The target was a bacterial toxin of the BrnT family, and the binder was a 118-residue nanobody.

Target sequence: MFPSEEFDWDAGNRNKNWDKHGVSDKEAEQVFTNIPLVTSKDVKHSTAEKRYKCLGQTQQGRLLFVSFTIRNNKIRVISARDQDKKERSMYGKEIKKTS

Starting nanobody: QVQLQESGGGLVQAGGSLRLSCAGSGRLSGLSPIAWFRQAPGKEREFVSSIRTSNDETVYRDSVKGRFTIARDNAANAVYLQMNSLKPEDTAVYYCAAYSLRELQNYWGQGTQVTVSS

Modelled complex:
């Protein structure tokens, strides 16, 4: 089953990242529309449901970390926050690659 | 795995038009976003336009809004960038890029040169 670019927002995750990290739901969504995305499986947190980590940016250039899962072929954002120093360094190196 | 191939670049006078094409080898289905970037000599690669393939939602860099149009053709397995009212500042190598959430992978084309003479 292939995930679409639709997002799974409900009362359980809507506005949560604004309240915690000052990241709007729209900003979190933008990460998935701005190439490049540096994405990996979150093996540590992938117990009953596969989780992923993503480094990317918003349309205005804000560098975000987003953790998410896929539910019913939709992206469900779990956490979205500003990248830390290590993440910014990693993201910068990865966007310089050609393939 | 997807390979992206750009075409349609060339030399054009200011005020002219070009249409760039980005074709995929066989697996463009499920890629989103698909985007155009450009890189002028001595400058960083910059975003131009993108399209989200689930709903055809488009985004444009401010400096190209109203002049450039991104569109896709699923039957042709291609994405296009129609560039109108071209300016010397649009001179760059244009790259097609795409992301696969399934493969957790970004894909980049080789680029096509666009040169706008004054």

Numbering runs sequentially along each chain, with no antibody scheme applied. The site spanned the target's helical F32 and T33, the loop from N34 to L37, a strand carrying T39 and S40, neighbouring strand residues such as Y52 and F68, and parts of both ends of the chain. The starting nanobody met it mainly through CDR3, along with P33 in CDR1 and the framework residues F37 and W108. Every structure and binding outcome here came from computational prediction, and none was measured.

## Variant 1: P33L

P33L in CDR1 was predicted to be very harmful. The nanobody's proline had rested against target T33 and I35, whereas the leucine variant could not be placed on the target with confidence. Proline is compact and restricts the backbone, so leucine may have spoiled either the fit or the shape of the loop.

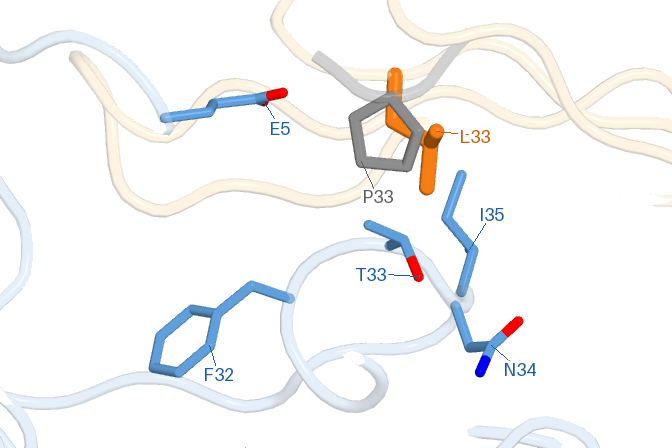
P33L with target F32, T33 and I35; close-ups show the old side chain in gray, the new one in orange and target residues in blue. Each close-up shows one of several predicted models, with close polar atoms joined by dashes; the description keeps to bonds found in a majority of the models.

## Variant 2: Y99K

The predicted effect of Y99K in CDR3 was strongly negative. Tyrosine had lain against target I35 and L37 while hydrogen bonding to T39, and with lysine no reliable complex emerged. A flexible, charged side chain was probably a poor substitute for a ring on these hydrophobic residues.

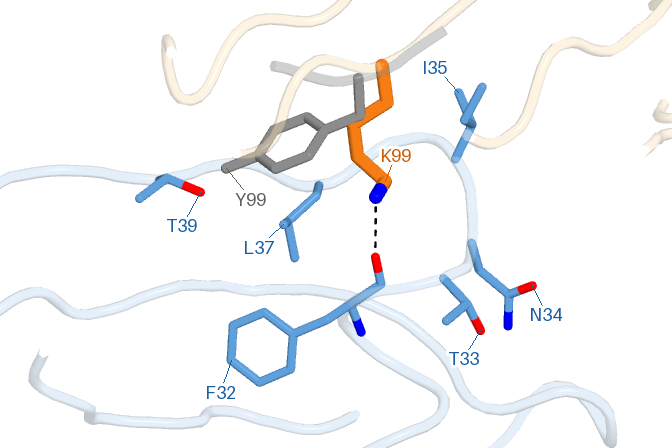
Y99K beside target I35, L37 and T39.

## Variant 3: E57Y

E57Y in CDR2 outperformed the starting design in silico and became the current lead. The glutamate had made no consistent contact, but tyrosine packed against target T33. The nanobody's P33 also reached target F32, and its S50 gained a hydrogen bond to the backbone of target T33. A ring can cover threonine's methyl group, which may have helped seat the surrounding residues.

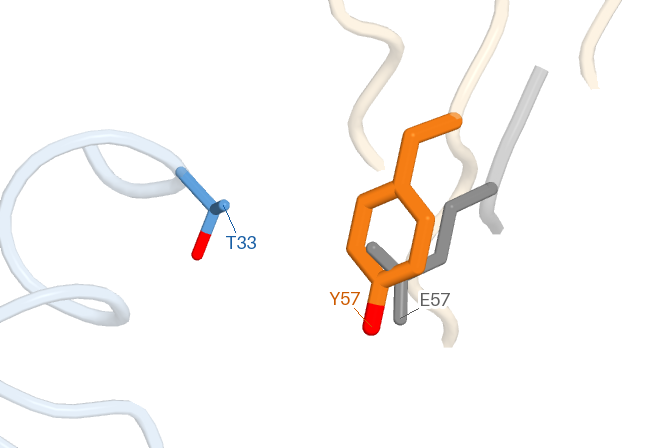
E57Y next to target T33.

## Variant 4: P33L with Y57 present

P33L, now made on the current lead, was again far inferior by the score. Proline had been touching target F32, T33 and I35, and leucine once more left the binding mode uncertain. The same result in two backgrounds suggested a need for proline's size or rigidity.

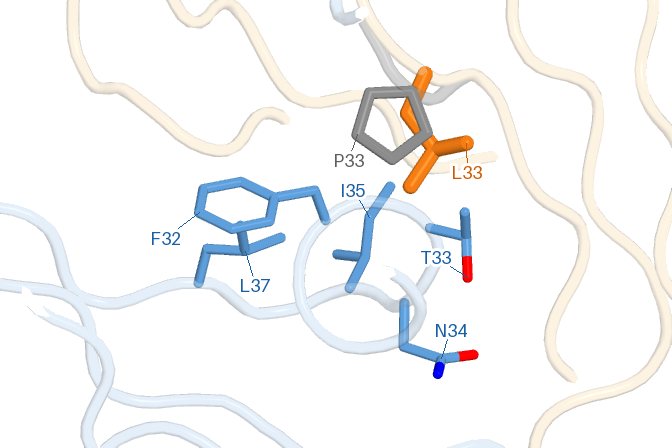
P33L near target F32, T33, I35 and L37.

## Variant 5: N106F

N106F in CDR3 underperformed badly in silico. Asparagine had packed on target P36 and hydrogen bonded to the backbone of L37, but the mutant had no dependable modelled position. A phenylalanine side chain cannot make that bond, and its bulk may also have crowded the target loop.

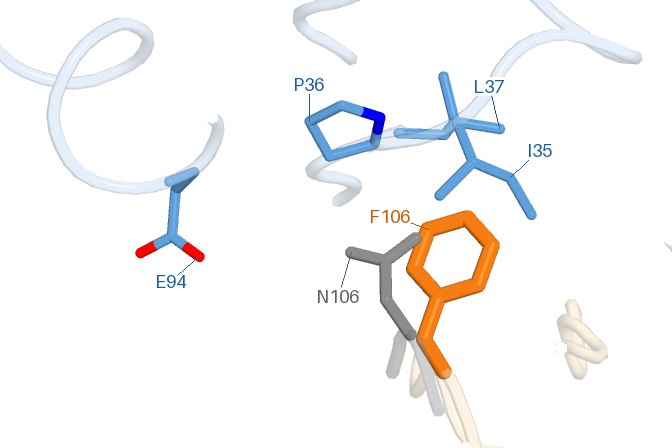
N106F alongside target P36, L37 and E94.

## Variant 6: L104G

L104G in CDR3 was predicted to be harmful. Leucine had covered target T39, S40 and Y52, and glycine kept none of these contacts steadily. The nanobody's L101 also lost target F68, its V59 lost Q59 and its R45 lost S99, although its N106 gained a hydrogen bond to E94. Removing the side chain probably left this patch uncovered and loosened CDR3.

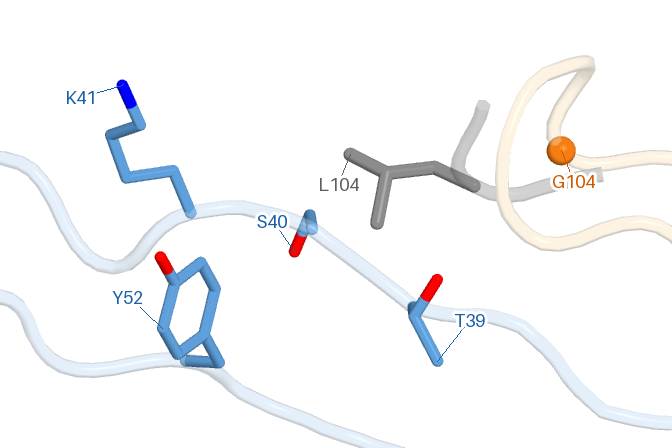
L104G facing target T39, S40, K41 and Y52.

## Variant 7: R52H

R52H in CDR2 had a large negative predicted effect. Histidine touched target T33 just as arginine had, but the nanobody shifted. Its N55 picked up target E5, while all three contacts that had arrived with Y57 disappeared. Arginine's length or charge may have helped set the binding angle, though its own contact did not explain the size of the drop.

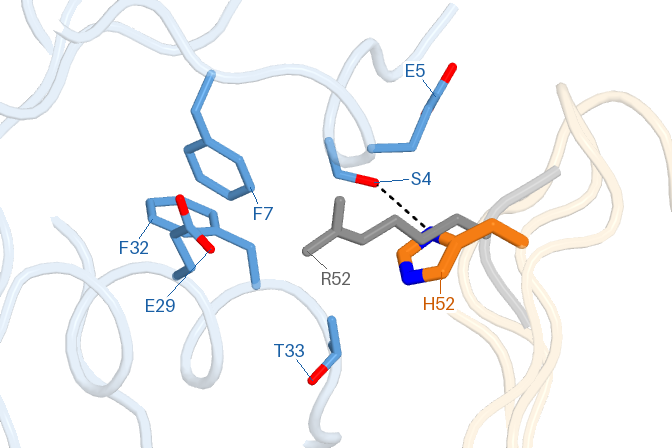
R52H with target S4, E5, F32 and T33.

## Variant 8: Y57D

Y57D was inferior to the current lead by the score. Aspartate made no lasting contact where tyrosine had met target T33. The hydrogen bond from the nanobody's S50 went too, as did packing between its L101 and target I70. Both acidic residues seen at position 57 thus failed to engage the target, supporting the idea that the ring was useful.

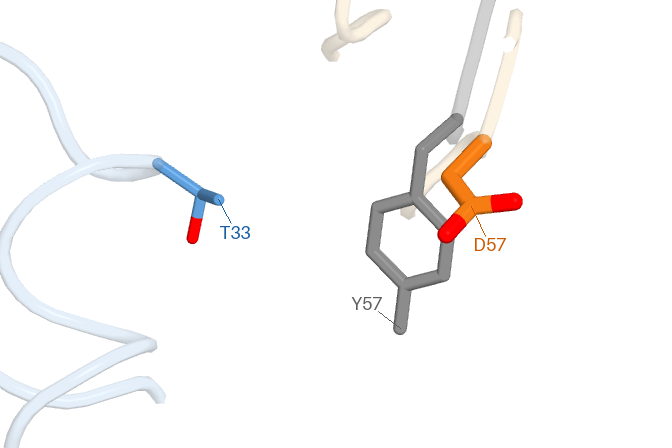
Y57D beside target T33.

## Variant 9: Y99L

The predicted effect of Y99L was negative. Leucine packed on target I35 and L37 but could not replace tyrosine's hydrogen bond to T39, and the nanobody moved. Its E44 formed a salt bridge with target K96 and its L101 reached F32, while its P33 left F32 and its R45 left T98 and S99. Hydrophobic contact alone was apparently not enough at position 99.

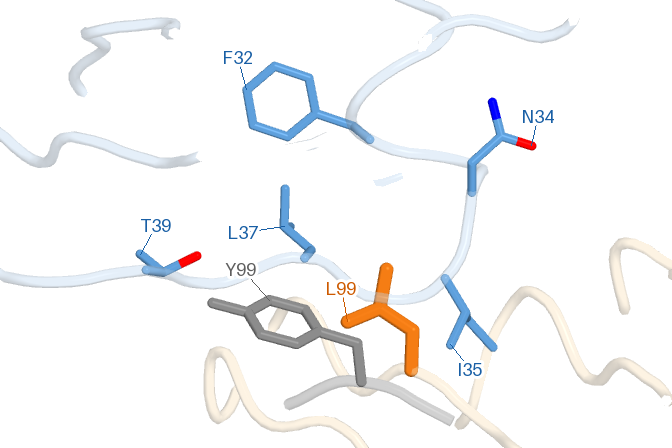
Y99L among target F32, I35, L37 and T39.

## Variant 10: Y99W

Y99W underperformed the current lead in silico. Tryptophan packed on target F32, L37 and T39, but the hydrogen bond to T39 was gone. The nanobody's R52 gained target F2, while its P33 lost F32, its S50 lost the bond to T33 and its V59 lost Q59. The larger ring seemed to gain surface at the expense of neighbouring contacts.

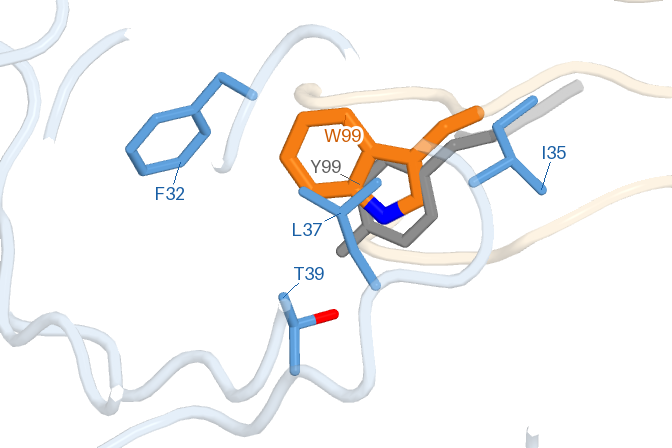
Y99W against target F32, L37 and T39.

## Variant 11: V59E

V59E in CDR2 was predicted to be harmful. Valine had packed on target T33 and Q59, whereas glutamate only grazed them and Q30. New hydrogen bonds linked the nanobody's Y60 backbone to target Q59 and its N106 to E94, but its L104 lost target Y52. Trading snug nonpolar packing for a charge that prefers water was the likely cost.

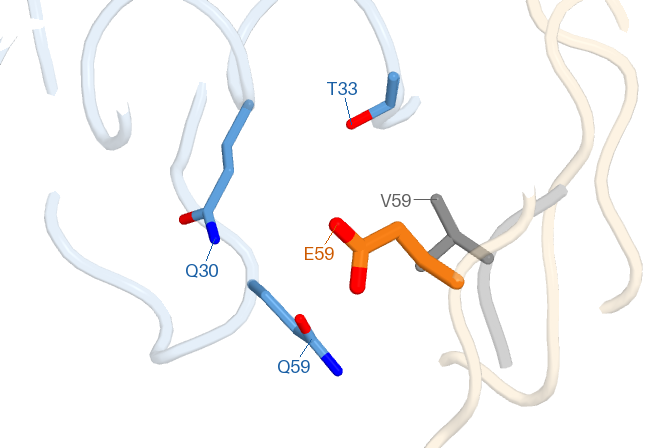
V59E near target Q30, T33 and Q59.

## Variant 12: S29F and S50L

Together, S29F in CDR1 and S50L in CDR2 were far inferior by the score, and no convincing complex was modelled. The nanobody's S29 had made no regular contact, while its S50 had hydrogen bonded to the backbone of target T33. Leucine's side chain cannot form that bond, making S50L a plausible cause, but neither mutation was tested alone.

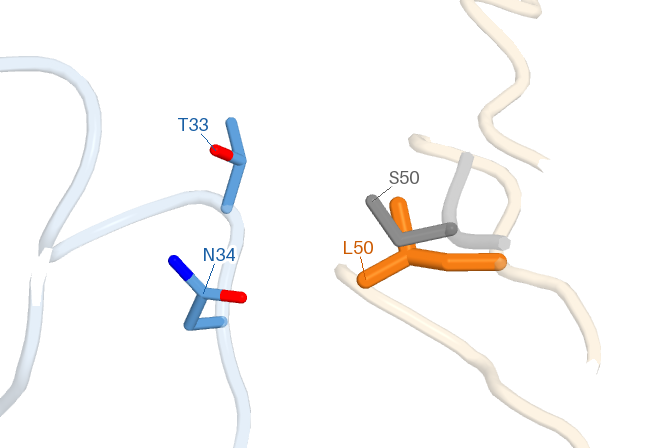
S50L next to target T33 and N34.

## Variant 13: S29E and Y99H

The pair S29E and Y99H was predicted to be highly harmful, leaving the nanobody without a well-defined placement. Its S29 had not steadily engaged the target, whereas its Y99 had contacted target L37 and T39. Histidine can hydrogen bond but is shorter than tyrosine and may not have reached T39. An effect of S29E on CDR1 could not be excluded.

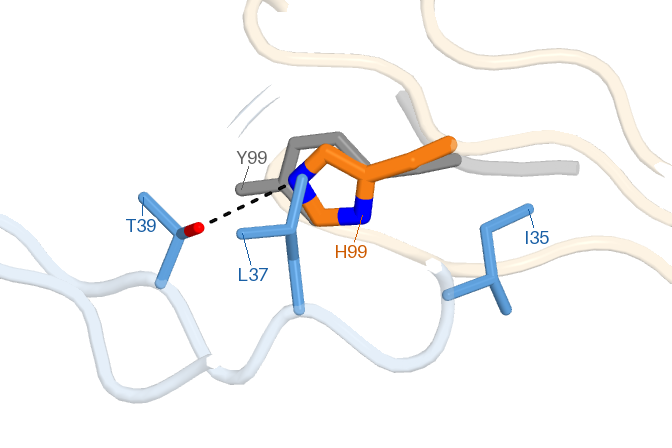
Y99H with target I35, L37 and T39.

## Variant 14: S32A

S32A in CDR1 had a sharply negative predicted effect. Serine had shown no stable contact with the target, yet the alanine variant could not be docked confidently. The contacts did not explain this, although a polar side chain here may have supported the shape of CDR1.

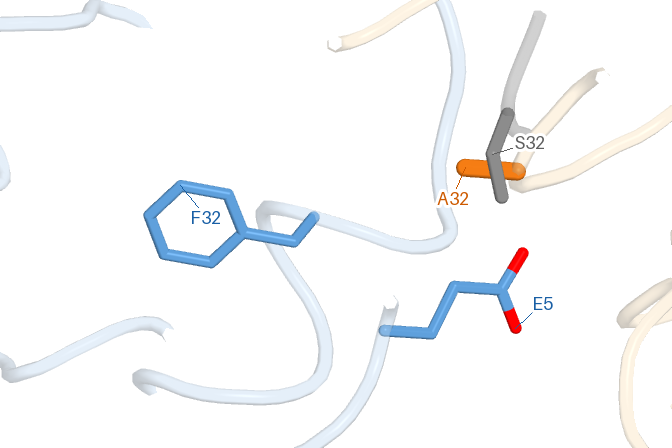
S32A near target E5 and F32.

## Variant 15: L101W and L104F

The CDR3 double mutation L101W and L104F was superior by the score and became the current lead, with Y57 retained. Leucine 101 had touched target F68 and I70. Tryptophan gave up I70 but kept F68 and spread across F2, P3, F32, L37 and T39. Phenylalanine 104 held the same partners as leucine, target T39, S40 and Y52. The nanobody's N106 gained a hydrogen bond to target E94, and its R45 lost S99.

Broader coverage of a largely hydrophobic patch by W101 was an attractive explanation, but the two mutations were never separated, so the credit belonged to the pair.

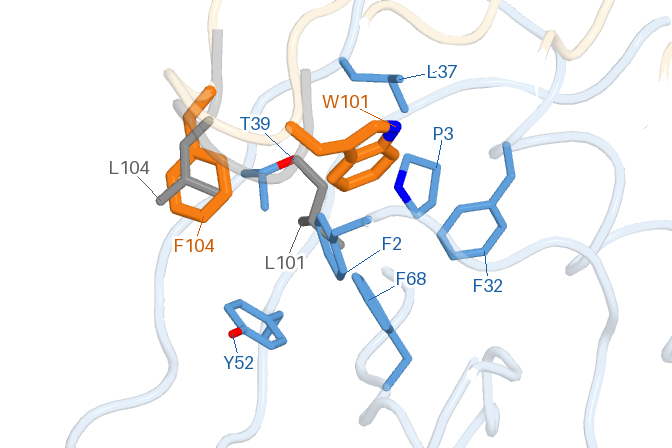
L101W and L104F with target P3, F32, L37, T39, Y52 and F68.

## Variant 16: S32D

S32D in CDR1 was predicted to be helpful and was carried forward. Aspartate packed against target P3, where serine had lacked a steady partner. No salt bridge appeared, so charge pairing was not an evident cause. Given the earlier result with alanine, a small polar residue may have suited this loop, with aspartate reaching a little farther than serine.

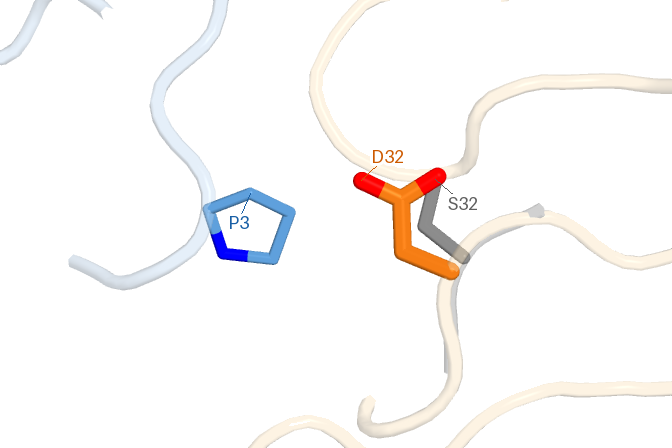
S32D beside target P3.

## The final design

The best design overall combined S32D, E57Y, L101W and L104F. It far outperformed the starting nanobody in silico, and its interface was predicted with confidence.

Final sequence: QVQLQESGGGLVQAGGSLRLSCAGSGRLSGLDPIAWFRQAPGKEREFVSSIRTSNDYTVYRDSVKGRFTIARDNAANAVYLQMNSLKPEDTAVYYCAAYSWREFQNYWGQGTQVTVSS

In this model, the nanobody's R52 and S54 also hydrogen bonded to the backbone of target S4, and its N55 to the backbone of E5.

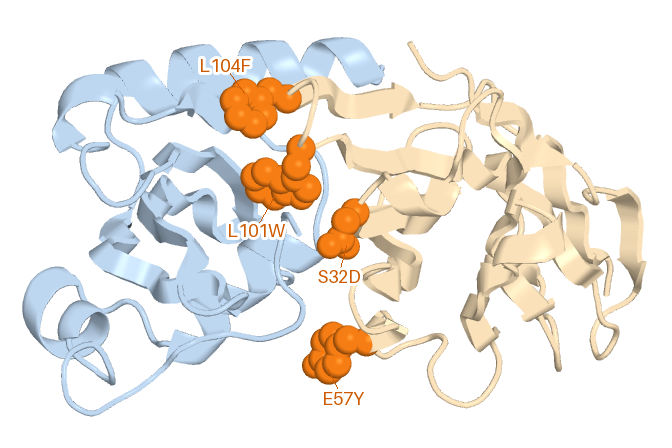
The whole final complex, with the target in pale blue, the nanobody in pale orange and side chains that differ from the start as orange spheres.

## What this target wants from a binder

The predictions favored aromatic CDR3 side chains on the target's hydrophobic surface. Nanobody W101 covered target P3, F32, L37, T39 and F68, while its partner F104 covered T39, S40, K41 and Y52. Position 99 did best as tyrosine, which combined packing on target L37 with a hydrogen bond to T39. Position 106 favored asparagine, bonded to the target's L37 backbone and E94.

Around target T33, the models preferred the nanobody's compact P33, long R52, aromatic Y57 and small nonpolar V59, with S50 supplying a hydrogen bond to the target backbone. Position 32 favored a small polar residue, aspartate most of all. The nanobody's F37, A97 and W108 packed on target I35 but were never varied.

The predictions argued against acidic residues at nanobody positions 57 and 59, glycine at 104, alanine at 32, leucine at 33 and histidine at 52. They also disfavored trading a hydrogen bond for hydrophobic bulk, as at 99 and 106. Larger side chains were favored where they added packing and left those polar anchors in place.